Scientist: What is the target, and where does the binder sit?

Colleague: It is a NIPSNAP domain-containing protein from Streptomyces, possibly just one domain of it. The site spans a face of its sheet, nearby loops and the C-terminal stretch. Every structure and outcome here is a prediction, with no binding measurements behind it.

Scientist: The target sequence is MYLVHVHLRAHPRGHALPDWTAAAVAGRGAEFTGFEHVSVHRNPASGPTVGIFLRARSLEEAEAAAERLWRRSCSAHPSLRDWEFRSAEVPLIALEYHPWLAE

The starting design, an 87-residue helical minibinder, is MTEEEYKEYVKKGNELLNKIRKYFKKYKYEEEDYEFGKRLKDRFQRLIYQYEKRRGEEAEKFKKMFETILMILEDFLSLLKFKAAQQ

Predicted starting complex, target first:
Amino acid sequence: MYLVHVHLRAHPRGHALPDWTAAAVAGRGAEFTGFEHVSVHRNPASGPTVGIFLRARSLEEAEAAAERLWRRSCSAHPSLRDWEFRSAEVPLIALEYHPWLAE
Amino acid sequence: MTEEEYKEYVKKGNELLNKIRKYFKKYKYEEEDYEFGKRLKDRFQRLIYQYEKRRGEEAEKFKKMFETILMILEDFLSLLKFKAAQQ
Repeated sequence: MYLVHVHLRAHPRGHALPDWTAAAVAGRGAEFTGFEHVSVHRNPASGPTVGIFLRARSLEEAEAAAERLWRRSCSAHPSLRDWEFRSAEVPLIALEYHPWLAE
Repeated sequence: MTEEEYKEYVKKGNELLNKIRKYFKKYKYEEEDYEFGKRLKDRFQRLIYQYEKRRGEEAEKFKKMFETILMILEDFLSLLKFKAAQQ
């Protein structure tokens, strides 16, 4: 199982992600084989972030599936498009493989 | 903050992150796991507070790393709570 962080840009007007964001993503996630869970980080310093747990065959597949799930959630709930997609990343790999962090 | 103190925080962050990964690899969630995860979250929160007033490019990288680790912990705690409710 992978945890993928979907990193979003801050809302142009400074709004936090809606309280219903996790439920909206989970609703679309039921259509994805391997979707397990979603949680939302509304106000981290690095920008709004959505944590998605997915079963997948590879890291790349998990990241692609998380992006697709976010985009489908935006299609079902167009107001979510105000938080522009930046990236979908498995956070543990970025920290684990960075030479300064491992040493 | 000295360079050695900064490196110590990086090491502690990596050690805690490795413990989290090993602990949750099983994909079987129990109440004991939830309580352990809360204690780990408290440790990372204290690291963030210790680092909060630091300035500089390296300090900002470190705060971002700890924020990422804290988000990972919050995600895992949310998953554990969800799994417990299904049982």

What does Arg21→Met + Tyr27→Trp + Asp75→His do to this binder?

Colleague: Predicted affinity is much lower. Asp75, on binder helix 3, hydrogen-bonds to the target's His5, Ser39 and His41. The bulkier histidine keeps only the Ser39 bond, a likely cost. Met21 gains packing against target Ile93, and Trp27 makes no lasting contact.

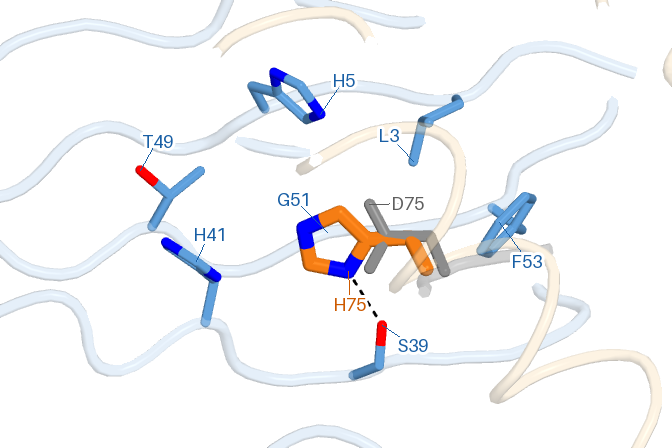
Asp75→His beside target His5, Ser39 and His41, with the old side chain gray, the new one orange and target residues blue. These views use one predicted model apiece and draw its polar contacts as dashes; the text counts only contacts that most of the models share.

Scientist: And Arg21→Asp + Tyr27→Arg + Leu79→Tyr?

Colleague: That is predicted to be neutral, so the start remains the current lead. On helix 3, Tyr79 keeps leucine's packing against target His37 and Phe53 and also reaches Met1, suggesting room for a ring. Asp21 only grazes the target, and Arg27 stays clear.

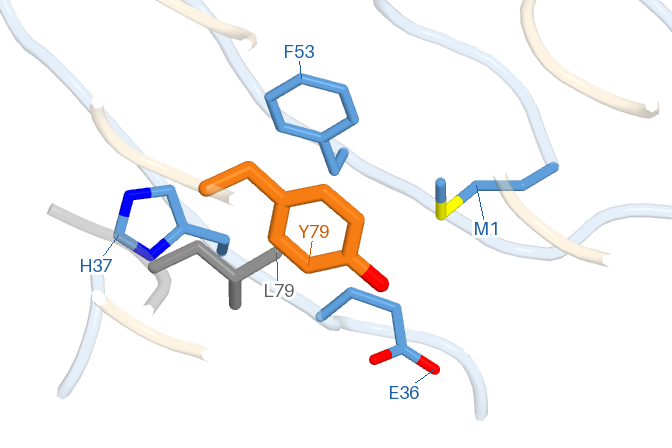
Leu79→Tyr with target Met1, His37 and Phe53.

Scientist: What about Tyr27→Phe + Glu74→Ser + Asp75→Tyr?

Colleague: The variant is predicted to be strongly deleterious. Its placement is too uncertain to read new contacts, but it removes both acids that hydrogen-bond to target His41.

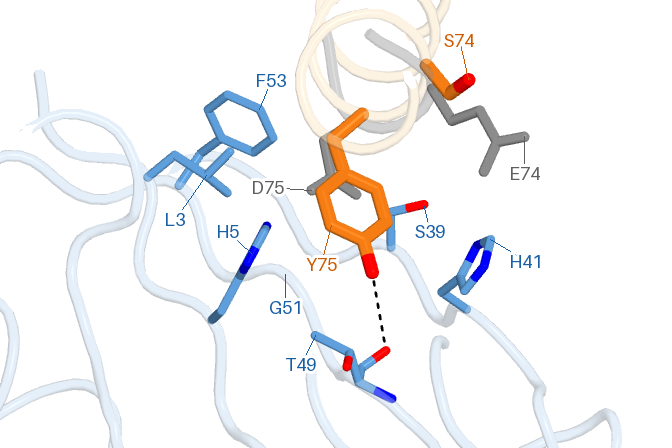
Asp75→Tyr and Glu74→Ser near target His5, Ser39 and His41.

Scientist: How does Ile69→Thr + Asp75→Leu + Phe82→Gln fare?

Colleague: Predicted affinity is far lower. Leu75 still packs against target Leu3 and Phe53, but its side chain cannot hydrogen-bond, probably leaving polar partners unsatisfied. The binder shifts, Gln82 trades packing on target His37 for a hydrogen bond, and Thr69 makes only glancing contact.

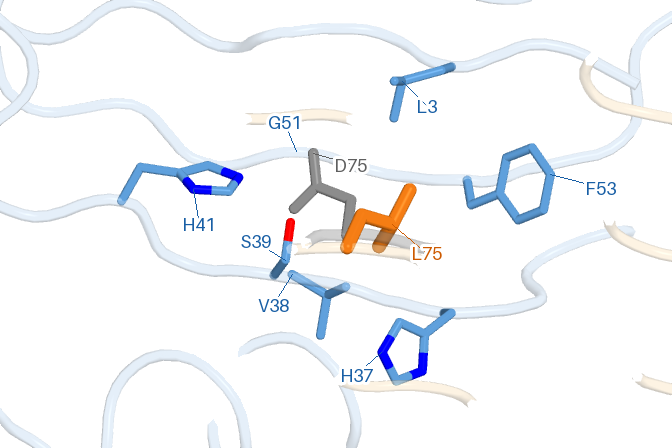
Asp75→Leu among target Leu3, Ser39, His41 and Phe53.

Scientist: And Glu74→Lys + Asp75→Tyr + Phe76→Leu?

Colleague: This is predicted to be highly deleterious, with no reliable binding arrangement. Putting a positive charge and a large ring in place of the acids beside target His41 is a plausible cause, though the mutations cannot be separated.

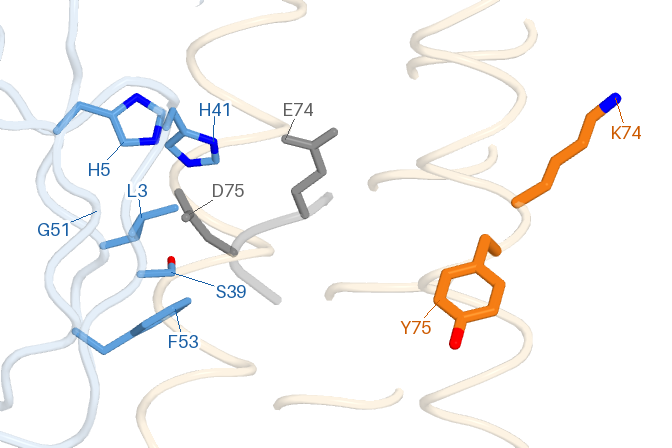
Asp75→Tyr and Glu74→Lys near target His41, with the variant overlaid on the earlier design's pose.

Scientist: What happens with Arg21→Asn + Lys64→Glu + Ile72→Val?

Colleague: Predicted affinity is about the same. On helix 3, the smaller Val72 keeps isoleucine's hydrophobic contacts with target Leu3 and Pro91, adding Leu92 as the binder shifts. The other two positions have no steady contact.

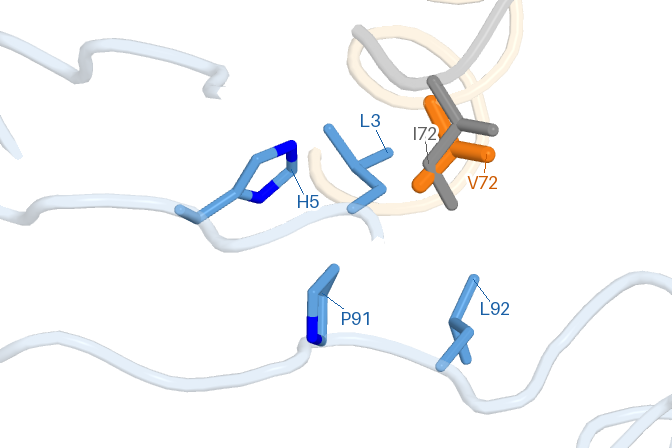
Ile72→Val with target Leu3, Pro91 and Leu92.

Scientist: And Asn14→Phe + Tyr27→Ala + Lys64→Glu?

Colleague: The combination is predicted to be neutral. On helix 1, position 14 gives up a hydrogen bond to the backbone of target Leu101 and packs against Ile93 and Tyr97 instead, perhaps an even trade. Ala27 and Glu64 stay off the target.

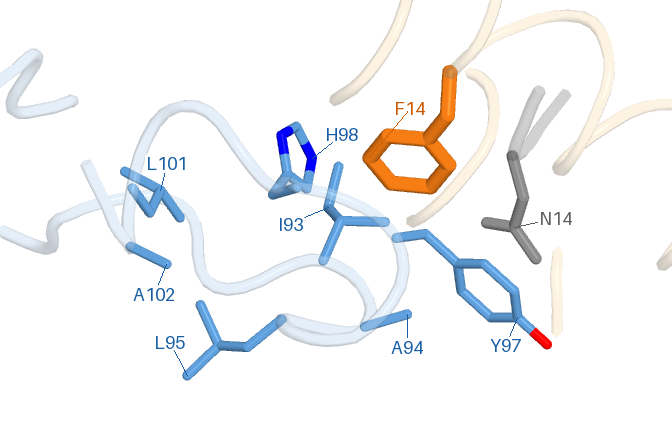
Asn14→Phe near target Ile93, Tyr97 and Leu101.

Scientist: What of Arg21→Glu + Tyr49→Lys + Asp75→Thr?

Colleague: Predicted affinity is sharply lower. Thr75 still hydrogen-bonds to target Ser39 and His41, but loses the His5 bond and the negative charge, so polarity alone may not suffice. Glu21 and Lys49 have little or no contact.

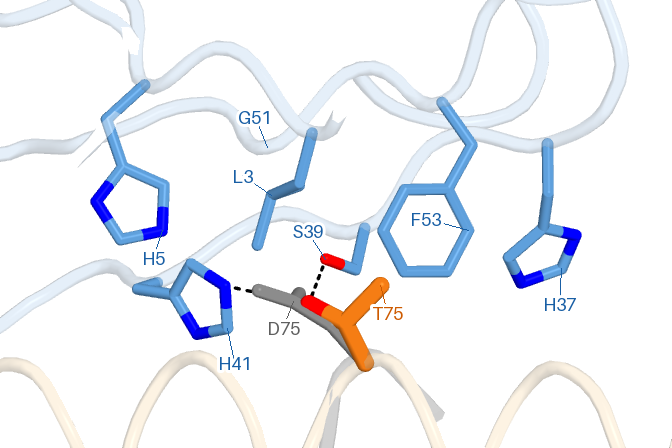
Asp75→Thr with target His5, Ser39 and His41.

Scientist: And Phe76→Tyr alone?

Colleague: Predicted affinity is higher, making this the current lead. The binder shifts, but either ring on helix 3 only brushes target Phe53, so the contacts leave the gain unexplained.

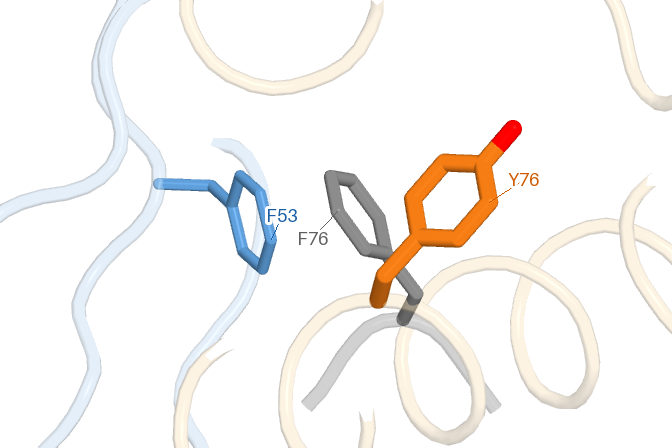
Phe76→Tyr beside target Phe53.

Scientist: On that background, what does Tyr6→Phe + Ser78→Pro + Leu79→Glu do?

Colleague: It is predicted to be strongly deleterious. Pro78 loses serine's hydrogen bonding to target His37 and may distort helix 3. The charged Glu79 loses leucine's packing on His37 and Phe53, and binder Phe82 also leaves His37. Phe6, on helix 1, adds target Leu101 and Ala102 to its Tyr97 contact, apparently without compensating.

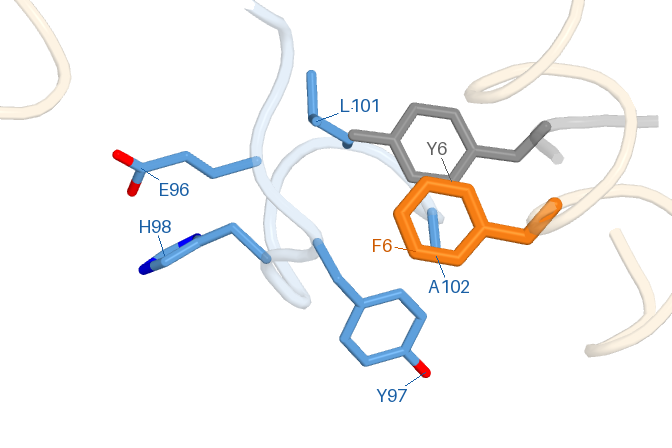
Tyr6→Phe with target Tyr97, Leu101 and Ala102.

Scientist: What about Leu17→Met + Tyr76→Leu + Lys83→Arg?

Colleague: These are predicted to be beneficial together, and all pass into the current lead. Where the old residues made only light contact, Met17 on helix 1 now packs against target Trp100, and Leu76 against Phe53. Arg83 loses lysine's salt bridge to target Glu36. Better hydrophobic packing in the shifted pose may outweigh that loss.

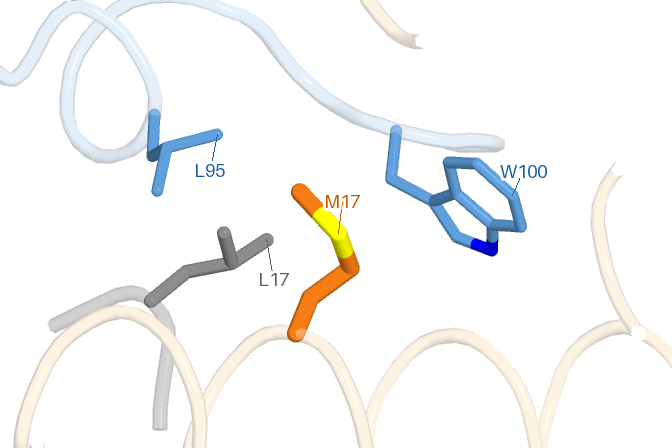
Leu17→Met near target Leu95 and Trp100, with the old binder overlaid on the new pose.

Scientist: And Tyr27→Ala + Glu30→Tyr + Ile69→Phe?

Colleague: Predicted affinity is higher, and this variant becomes the current lead. Phe69, on helix 3, keeps isoleucine's contact with target Leu95 and extends to Leu101, while loop positions 27 and 30 make no steady contact. As the binder shifts, helix 1 loses packing, but on helix 2, Glu32 forms a salt bridge with target Arg55 and Phe36 meets target Leu3 and Leu92. No single mutation can take the credit.

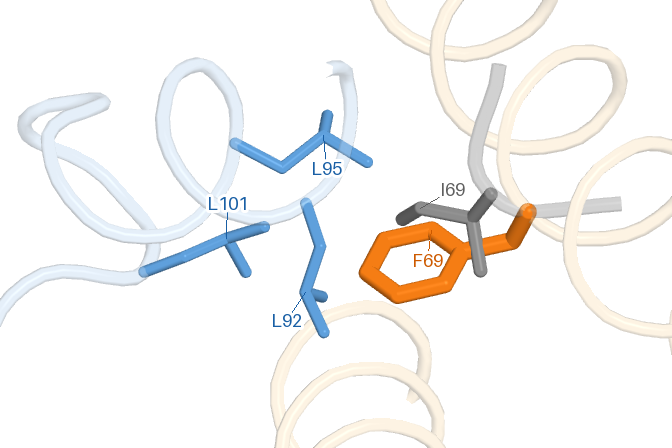
Ile69→Phe with target Leu92, Leu95 and Leu101.

Scientist: How does Arg21→Asn + Tyr29→Ser + Lys38→Leu compare?

Colleague: Predicted affinity is much lower. None of the replaced residues steadily touches the target, and Asn21 only skims it. The binder moves and loses the new contacts of its Glu32 and Phe36, so the effect may be indirect.

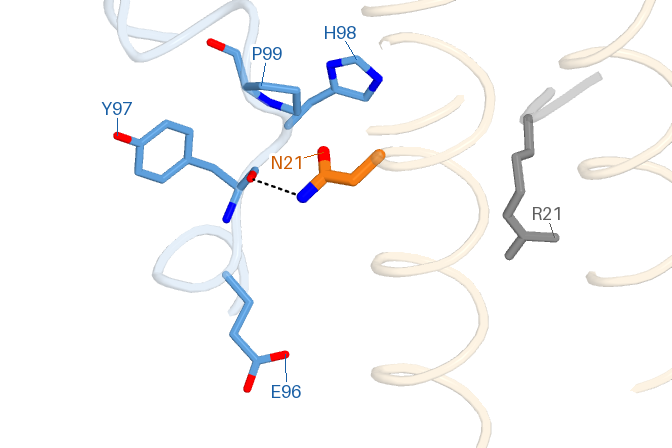
Arg21→Asn near target Glu96, Tyr97 and Pro99, with the old binder overlaid on the new pose.

Scientist: And Arg39→Ile + Arg43→Leu + Glu67→Asp?

Colleague: The net effect is predicted to be neutral. On helix 2, Ile39 keeps packing against target Leu92 but loses the salt bridge to Glu96. Leu43 exchanges a hydrogen bond to the target's Leu101 backbone for packing on Leu95 and Leu101. Asp67, on helix 3, gains hydrogen bonds to target Ala45 and Ser46, so gains may balance losses.

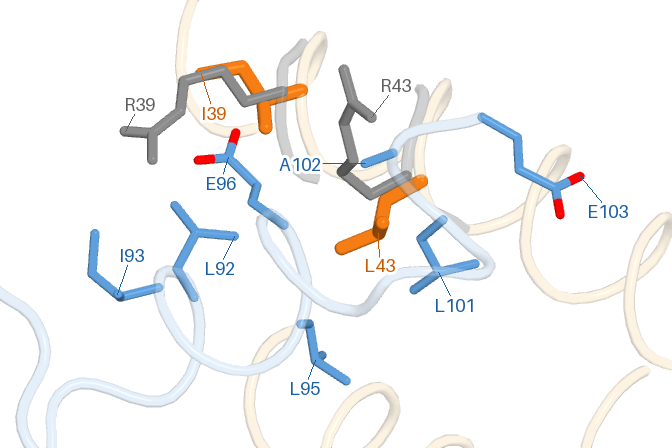
Arg43→Leu and Arg39→Ile near target Leu92, Leu95, Glu96 and Leu101.

Scientist: What does Asp75→Asn do by itself?

Colleague: It is predicted to be severely deleterious. Asparagine is nearly the same size and still hydrogen-bonds to target His5, Ser39 and His41, though the binder shifts and helix 2 loses contacts. I infer that the negative charge matters, as a carboxylate accepts strong hydrogen bonds and could stabilize a protonated histidine. That fits every other replacement here.

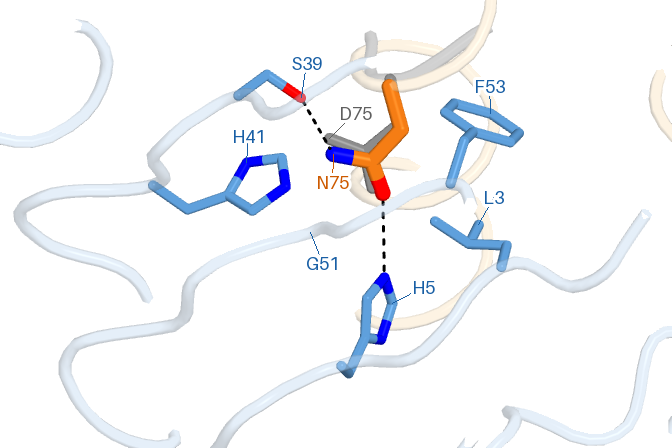
Asp75→Asn among target His5, Ser39 and His41.

Scientist: And Leu80→Ile?

Colleague: Predicted affinity is essentially unchanged. Neither side chain at this helix 3 position engages the target, although some contacts rearrange elsewhere.

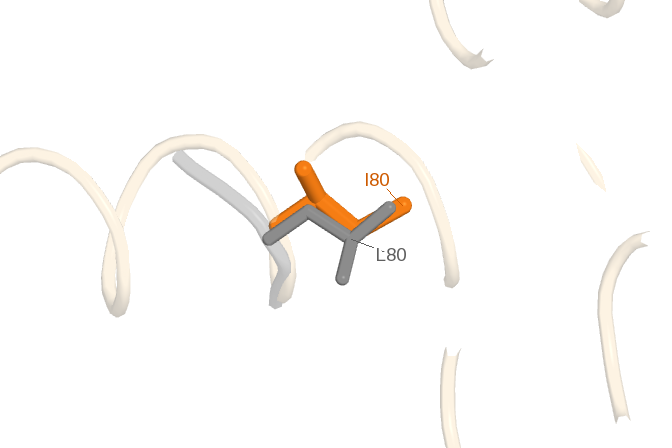
Leu80→Ile, with no target residue close enough to draw.

Scientist: What about Arg39→Lys + Leu40→Arg + Leu79→Tyr?

Colleague: Predicted affinity is far lower. Lys39 keeps the salt bridge to target Glu96 but stops packing against Leu92. Arg40 meets target Ala94, bringing a charge to a hydrophobic stretch. Tyr79 adds target Met1 and Glu36 to leucine's contacts and appeared earlier in a neutral variant, so I suspect the helix 2 mutations.

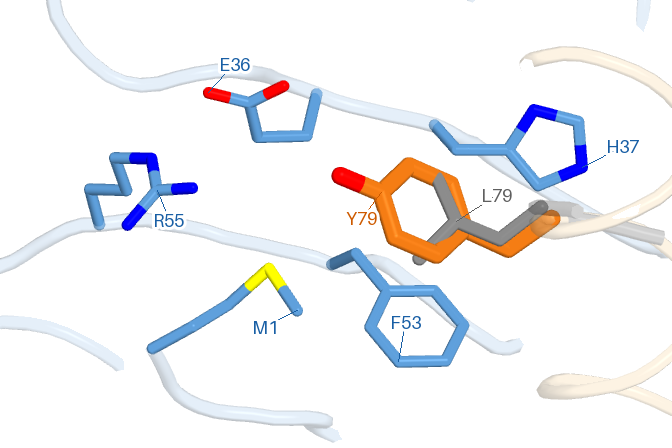
Leu79→Tyr with target Met1, Glu36, His37 and Phe53.

Scientist: And Gly13→Leu?

Colleague: That is predicted to be neutral. This helix 1 position has no steady target contact before or after. Binder Phe36 moves from target Leu3 and Leu92 to Phe53 without apparent cost.

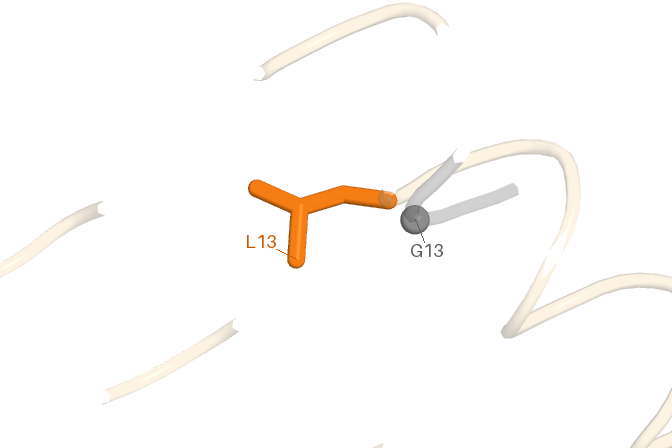
Gly13→Leu, with no target residue within drawing range.

Scientist: Which design is best overall?

Colleague: The one carrying Leu17→Met + Tyr27→Ala + Glu30→Tyr + Ile69→Phe + Phe76→Leu + Lys83→Arg. Its predicted affinity is far higher than the start's, and its interface is confidently modelled. Its sequence is MTEEEYKEYVKKGNELMNKIRKYFKKAKYYEEDYEFGKRLKDRFQRLIYQYEKRRGEEAEKFKKMFETFLMILEDLLSLLKFRAAQQ

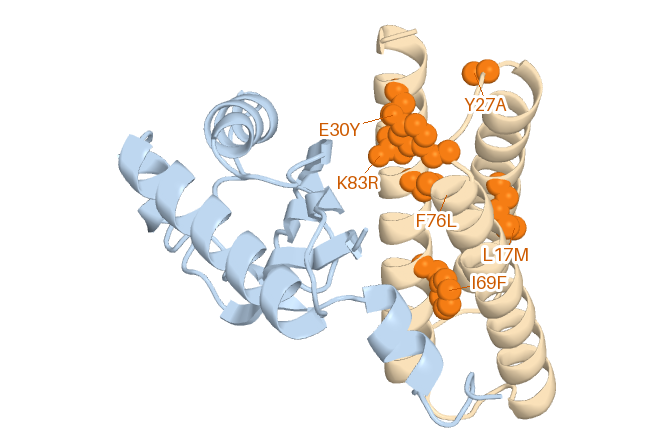
The final complex, with the target pale blue, the binder pale orange and side chains that differ from the start as orange spheres.

Scientist: So what does this target want from a binder?

Colleague: Most clearly, the predictions favor Asp75 facing target His5, Ser39 and His41, with Glu74 alongside. They favor hydrophobic side chains around it at binder positions 71, 72, 76 and 79, and Ser78 and Phe82 against target His37.

The favored design also covers the target's Leu92, Leu95, Trp100 and Leu101, using binder Phe36, Leu47, Phe62, Met65 and Phe69. Its Glu32, Arg39 and Arg83 pair with target Arg55, Glu96 and Glu36 respectively, though the last two bridges appear dispensable in some combinations.

Above all, the predictions argue against replacing Asp75, even with asparagine. Less certainly, since these mutations come in groups, they disfavor proline at 78, glutamate at 79 and arginine at 40.